Designing a nanobody against a Roseobacteraceae surface antigen domain

The target is a surface antigen domain-containing protein from Roseobacteraceae, and the sequence shown may be just one domain of it.

Target sequence: MRAKILLSAALLALPLMGSGEAQARSLGKILYDSGLSQSDLSAMEKAGSQLVEPLGQTGDARRWSNPASRSKGAVTLGRIDGNCAELVHRVSTVKRPEPATFRTWRCRTADGGWRVSPGPE

Starting nanobody: QVQLQESGGGLVQAGDSLRLSCAASGRGFGLYAMGWFRQAPGKEREFVAGINLTGNSTHYADFVKGRFTISRDNVKNTVYLQMNSLKPEDTAVYYCAARSTLLLIKKPSEVDYWGQGTQVTVSS

Predicted structure:
């Protein structure tokens, strides 16, 4: 049974248990299971930034690799929705050589950057 | 996008413990890497501790030497700094810091959002 819960945006003191929190939990599990290092994540975030700074087109892709860890991956620009872009990641590591796939959102901030985000409204 | 408010500072004696809290409001706290920085009078703001968005990776400045522990509660949208064995040289304003990233925050230039700070004073 899907419950529809509408929360007023006028009071931002209460945290919303929405898609951003679910995305964070999924990302945590993938980070733990894959064994991605901080330097792997740096390479992955750099590749993702190349797809959105400036914003590209759906289907654009960048690959990354890290010789120190032997990890590698690819980031593909997926859905673009307003000021937000979905990035589709495929990653493999020595610990988990079968590629893991997951999605993140990057949304444009007031300063013009693109940051990890819960996604579009 | 996120607003940060520190609490828990105060005046303590050398050797005492103190726990700082940073309450976050706004959307998507679980997608923020968090950190603690400090600034003593006449000095630059310096890194103290950082924690990634899930809490499973942490990093500490060398001067911490095991005395401080960063942690987070993603249900309460709060990050903590447990400070043990305090020394007079730990006297500073302590700032909560945030950036939406998969990476740890390790320097002030990486911070997107700052709290207003809380004073910690350690007397000898």

The site combines helical target residues between E21 and E45 with a strand and loop running from R115 to E121. All three nanobody loops, CDR1, CDR2 and CDR3, reach it. Numbering is sequential along each chain, not by an antibody scheme.

Every structure and every verdict on binding here comes from a computed prediction, not a measurement. Each variant is compared with the reference, the best design so far.

Q: What does R27W/L31W do in CDR1?

A: It is predicted to weaken binding. Binder W31 reaches more of the target than leucine did, adding G20, Q23 and L27. However, binder W27 gives up arginine's salt bridge to target E121 and hydrogen bond to the G119 backbone. Neither change is tested alone, so the blame cannot be divided.

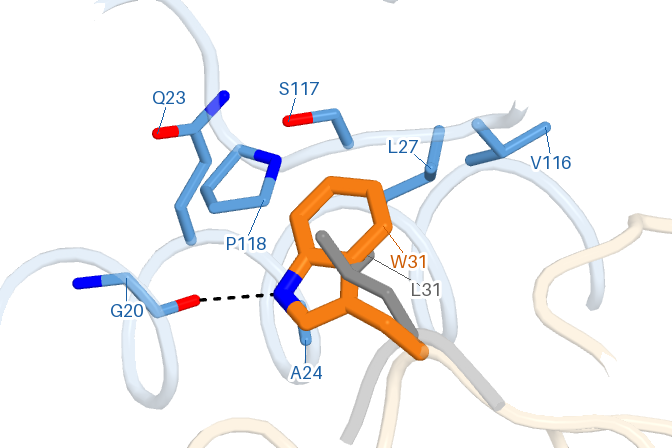
L31W near target A24, L27 and V116 to P118, with the old side chain gray, the new one orange and target residues blue. Only one of the repeated predictions is pictured each time, with dashes for its possible hydrogen bonds; a bond that most other predictions lack is treated as absent in the text.

Q: How does T54I/S100R, spanning CDR2 and CDR3, fare?

A: This is a predicted gain, and the pair becomes the reference. Binder T54 touched target G28, whereas isoleucine meets the hydrophobic L31 and Y32. Binder R100 keeps the hydrogen bond to the target V116 backbone and also lies along R115 and V116. Either change could be offsetting binder R27's lost salt bridge.

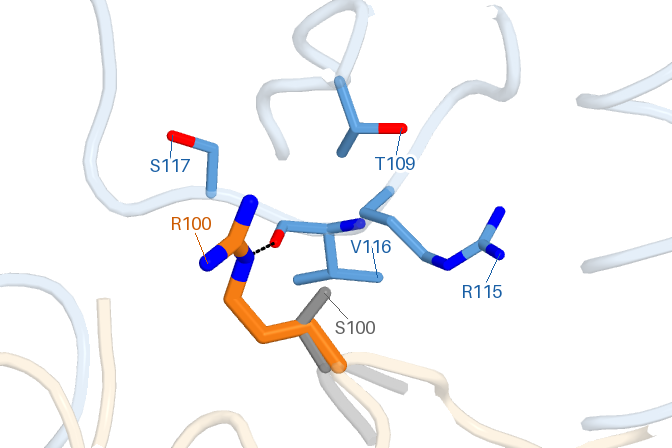
S100R beside target R115, V116 and S117.

Q: What follows from N52Y in CDR2?

A: The variant is superior by the score and is carried forward. Asparagine hydrogen-bonded to target Q38, while tyrosine rests against it, and binder R27 regains contact with P118, G119 and E121. The ring's broader surface may compensate for the lost bond.

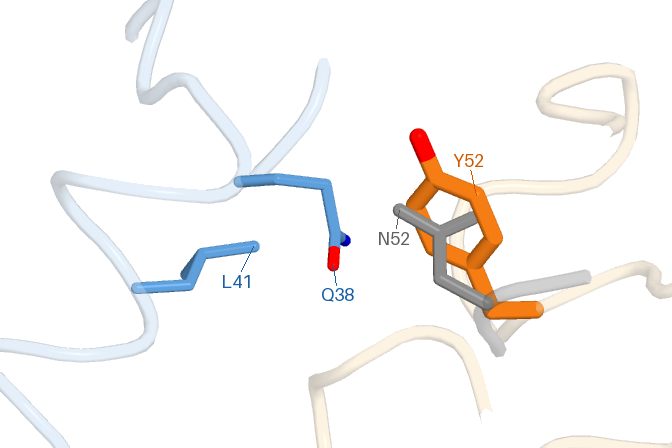
N52Y with target Q38 and L41.

Q: What is the effect of L103P in CDR3?

A: It brings a large predicted loss. Leucine covered target L41, S42 and E45, but proline makes no lasting contact and the nanobody shifts position. Proline both shortens the side chain and restricts the backbone, and either could disturb this loop.

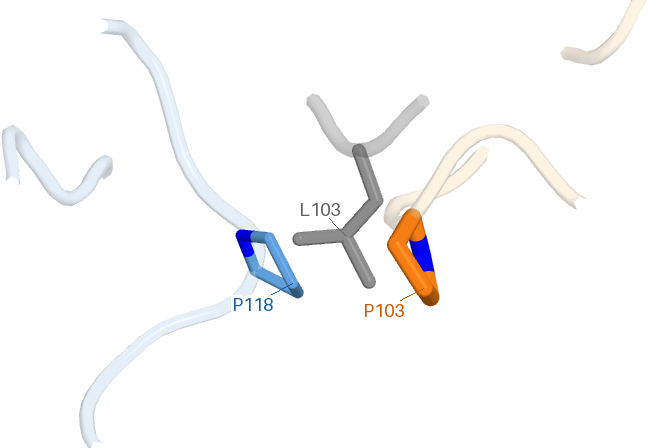
L103P near target P118, with the old binder overlaid on the new pose.

Q: What happens with I54T, a return to the starting residue?

A: Binding is predicted to weaken. Binder position 54 retreats from target L31 and Y32 to G28. This isolates one half of the earlier pair and suggests that the hydrophobic isoleucine contributes in its own right.

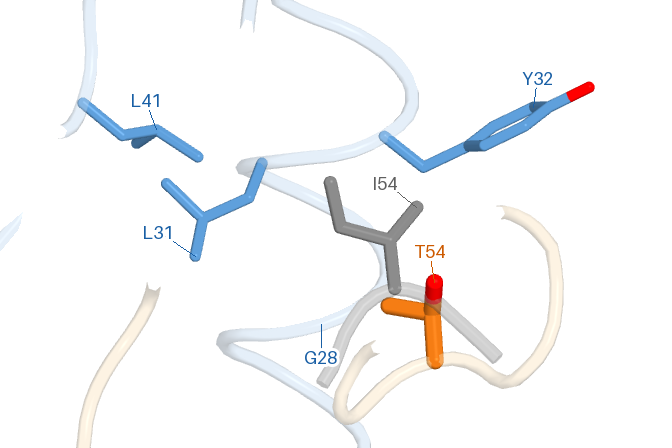
I54T with target G28, L31 and Y32.

Q: And with I54R?

A: The variant is far inferior by the score. Arginine loses isoleucine's contacts with target L31 and Y32 and finds no steady replacement. A long, charged side chain probably suits this nonpolar patch poorly.

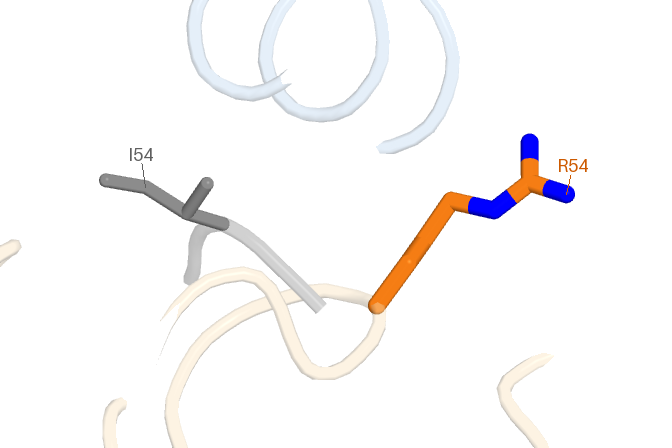
I54R with the old binder overlaid on the new pose and no target residue close enough to draw.

Q: How does L31V in CDR1 compare?

A: It is a predicted loss. Binder L31 spanned target A24, S117 and P118, while valine reaches only S117. Both side chains are hydrophobic, so the likely problem is valine's shorter reach.

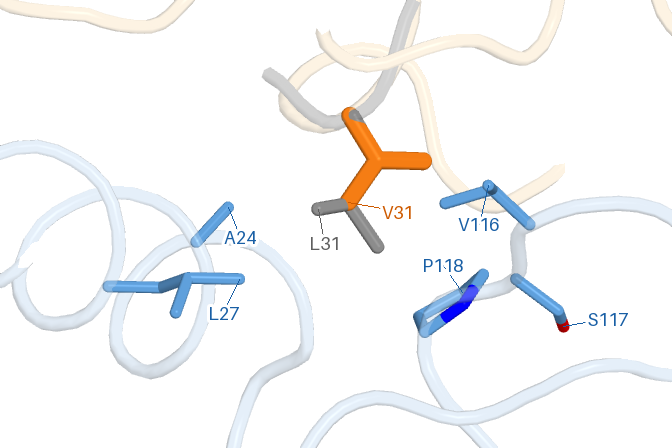
L31V with target A24, S117 and P118.

Q: What does I54T/R99V do across CDR2 and CDR3?

A: It is predicted to weaken binding greatly. Binder T54 touches target G28 and L31 but misses Y32. Valine removes the positive charge that binder R99 held near target R115, and only grazes that residue. Relieving repulsion might be expected to help, yet I54T alone costs less, suggesting that R99 has a role these contacts do not reveal.

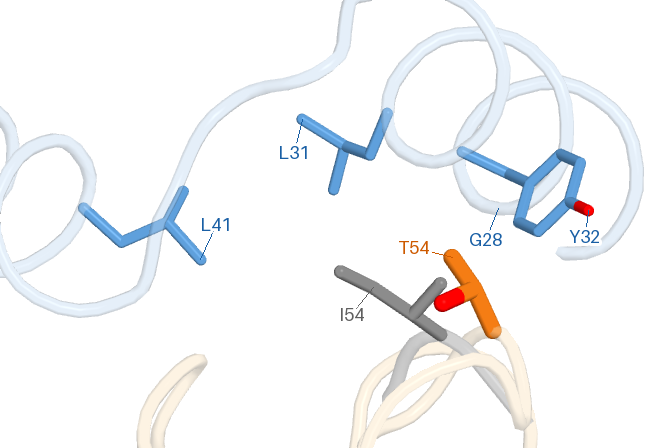
I54T with target G28, L31 and Y32.

Q: What comes of N56Y in CDR2?

A: The change is predicted to strengthen binding and joins the reference. Asparagine had no steady partner, whereas tyrosine hydrogen-bonds to target S26 and lies against G28, K29 and Y32. The pose shifts, bringing binder L53 onto target L31, Y32 and L41, so the benefit may extend beyond the ring itself.

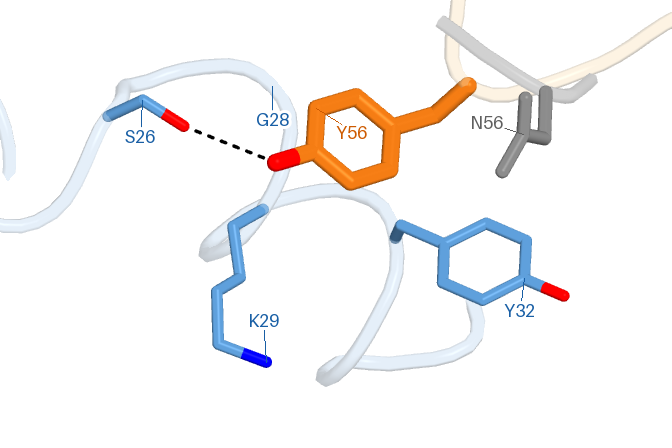
N56Y with target S26, G28, K29 and Y32, the old binder overlaid on the new pose.

Q: How does R99Y in CDR3 turn out?

A: The result is a large predicted loss. The like-charge pairing with target R115 disappears, but tyrosine forms no stable contact and the pose moves. Arginine may help shape CDR3, although the contacts do not establish this.

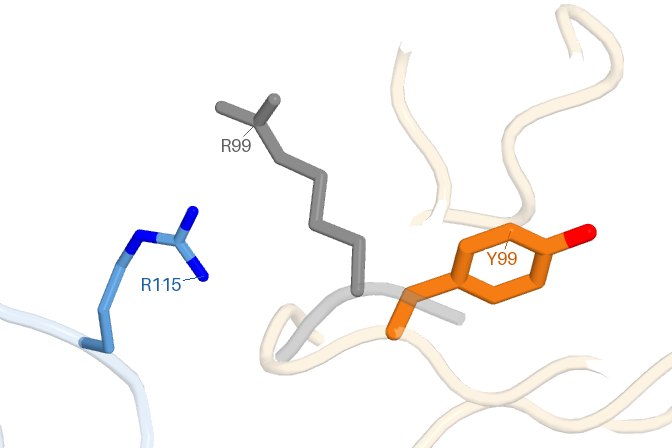
R99Y beside target R115.

Q: What about L103F in CDR3?

A: It is far inferior by the score. Phenylalanine touches the same target residues as leucine: Q38, L41, S42 and E45. Contacts therefore leave the result unexplained, though a flat, bulkier ring may fit this helix less well.

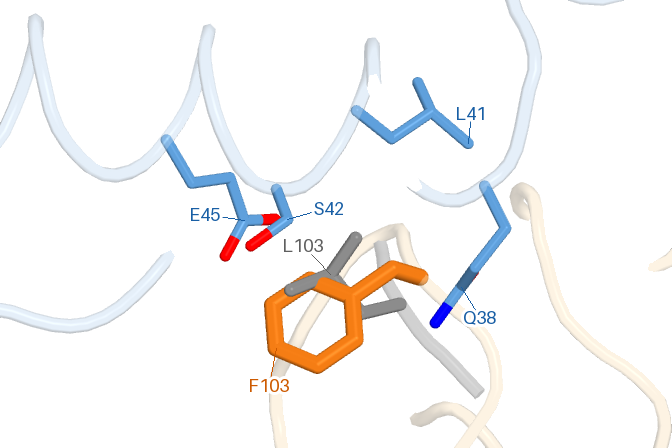
L103F with target Q38, L41, S42 and E45.

Q: What does Y56G do in CDR2?

A: Predicted binding weakens. Glycine loses tyrosine's hydrogen bond to target S26 and its contacts with G28, K29 and Y32. The pose shifts, and binder L53 leaves target L31, Y32 and L41, consistent with the ring supporting that arrangement.

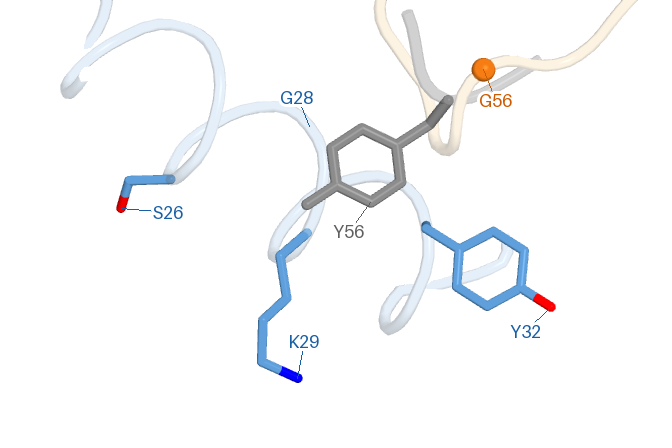
Y56G with target S26, G28, K29 and Y32.

Q: How does the CDR2 pair I54T/Y56D fare?

A: It gives a large predicted loss. Binder position 54 trades target L27 for Y32 while keeping G28, and D56 retains only Y32 from tyrosine's partners. The pose moves, and binder T101 loses its hydrogen bond to target E45. Both changes reduce nonpolar surface, but their separate costs here are unknown.

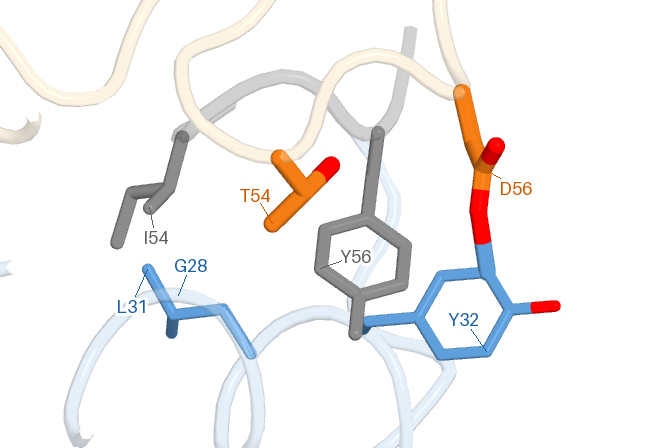
I54T/Y56D with target G28, L31 and Y32, the old binder overlaid on the new pose.

Q: What results from I54P in CDR2?

A: This variant is superior by the score and becomes the reference. Isoleucine had settled against target L27 and G28, whereas proline sits on L31. Binder Y52 returns to target Q38, and binder L53 to target L27. Proline is compact and nonpolar, and may also hold the loop in a suitable turn.

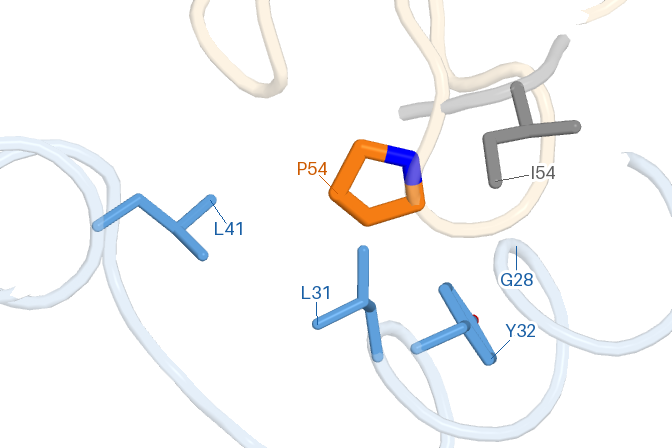
I54P with target G28, L31 and Y32, the old binder overlaid on the new pose.

Q: What is the effect of Y52F in CDR2?

A: It is predicted to weaken binding sharply. Tyrosine rested against target Q38, but phenylalanine only brushes target L31. Binder P54 also loses that leucine, and binder G55 loses its backbone hydrogen bond to target G28. The hydroxyl may help position the ring, although the reference shows no hydrogen bond from it to the target.

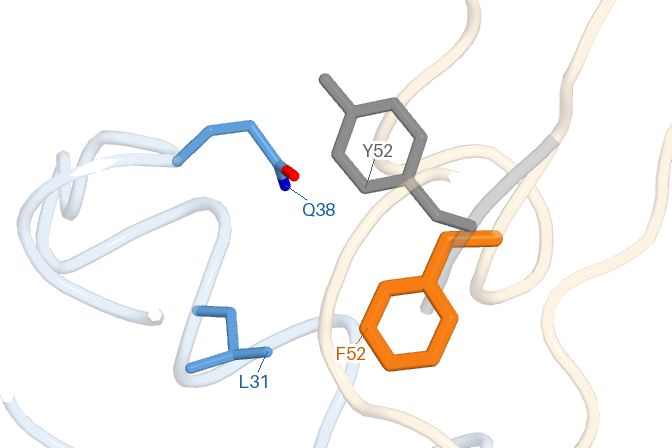
Y52F with target L31 and Q38.

Q: What does L53D do in CDR2?

A: The predicted loss is large. Leucine lay against target L27, while aspartate touches G28 instead, and binder P54 and G55 again lose their holds. Placing a charge against this hydrophobic face is probably costly.

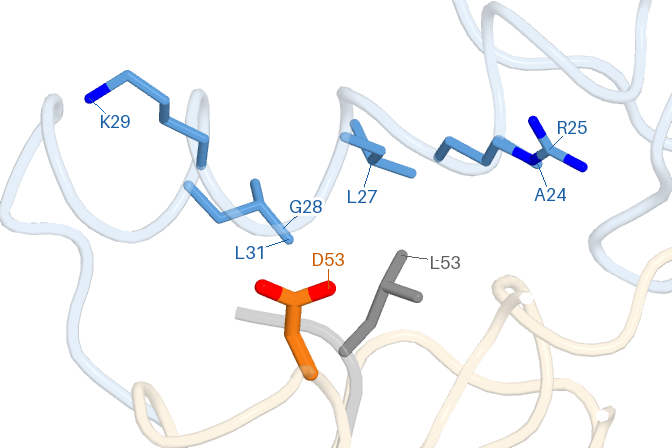
L53D with target L27, G28 and L31.

The best design carries N52Y/T54P/N56Y/S100R. It is far superior to the start by the score, and its interface is predicted with confidence.

Final nanobody: QVQLQESGGGLVQAGDSLRLSCAASGRGFGLYAMGWFRQAPGKEREFVAGIYLPGYSTHYADFVKGRFTISRDNVKNTVYLQMNSLKPEDTAVYYCAARRTLLLIKKPSEVDYWGQGTQVTVSS

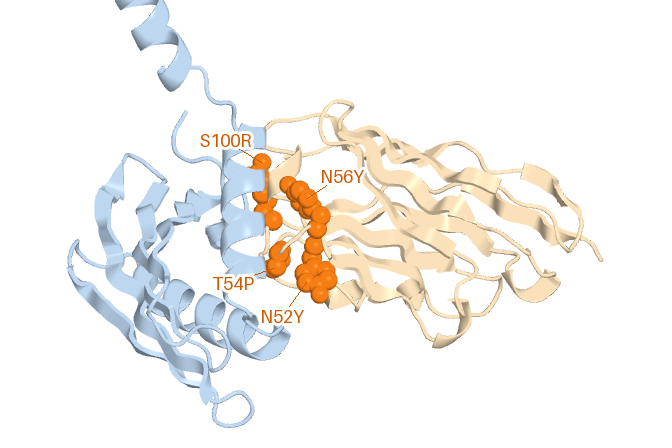
The final complex, with the target pale blue, the binder pale orange and side chains that differ from the start as orange spheres.

For this target, the predictions favor a largely nonpolar CDR2 against the helical face. That means binder Y52, hydroxyl included, at target Q38, leucine at binder 53 against target L27, and compact proline at binder 54 against target L31. Tyrosine is favored at binder 56, though it has no steady target contact in the final model.

In CDR3, the preferred design keeps L103 across target Q38 to E45, beside the hydrophobic L102. Binder T101 hydrogen-bonds to target E45, binder R100 bonds to the target V116 backbone, and binder D112 pairs with target R115. In CDR1, it keeps R27 for the salt bridge to target E121 and L31 for its reach from target A24 to P118. R100 and R27 are changed only in pairs, and T101, L102 and D112 never, so their individual importance is less certain.

The predictions argue against aspartate at binder 53, arginine or threonine at 54, glycine at 56, valine at 31, and proline or phenylalanine at 103. They also favor leaving binder R99 in place despite the like charge nearby.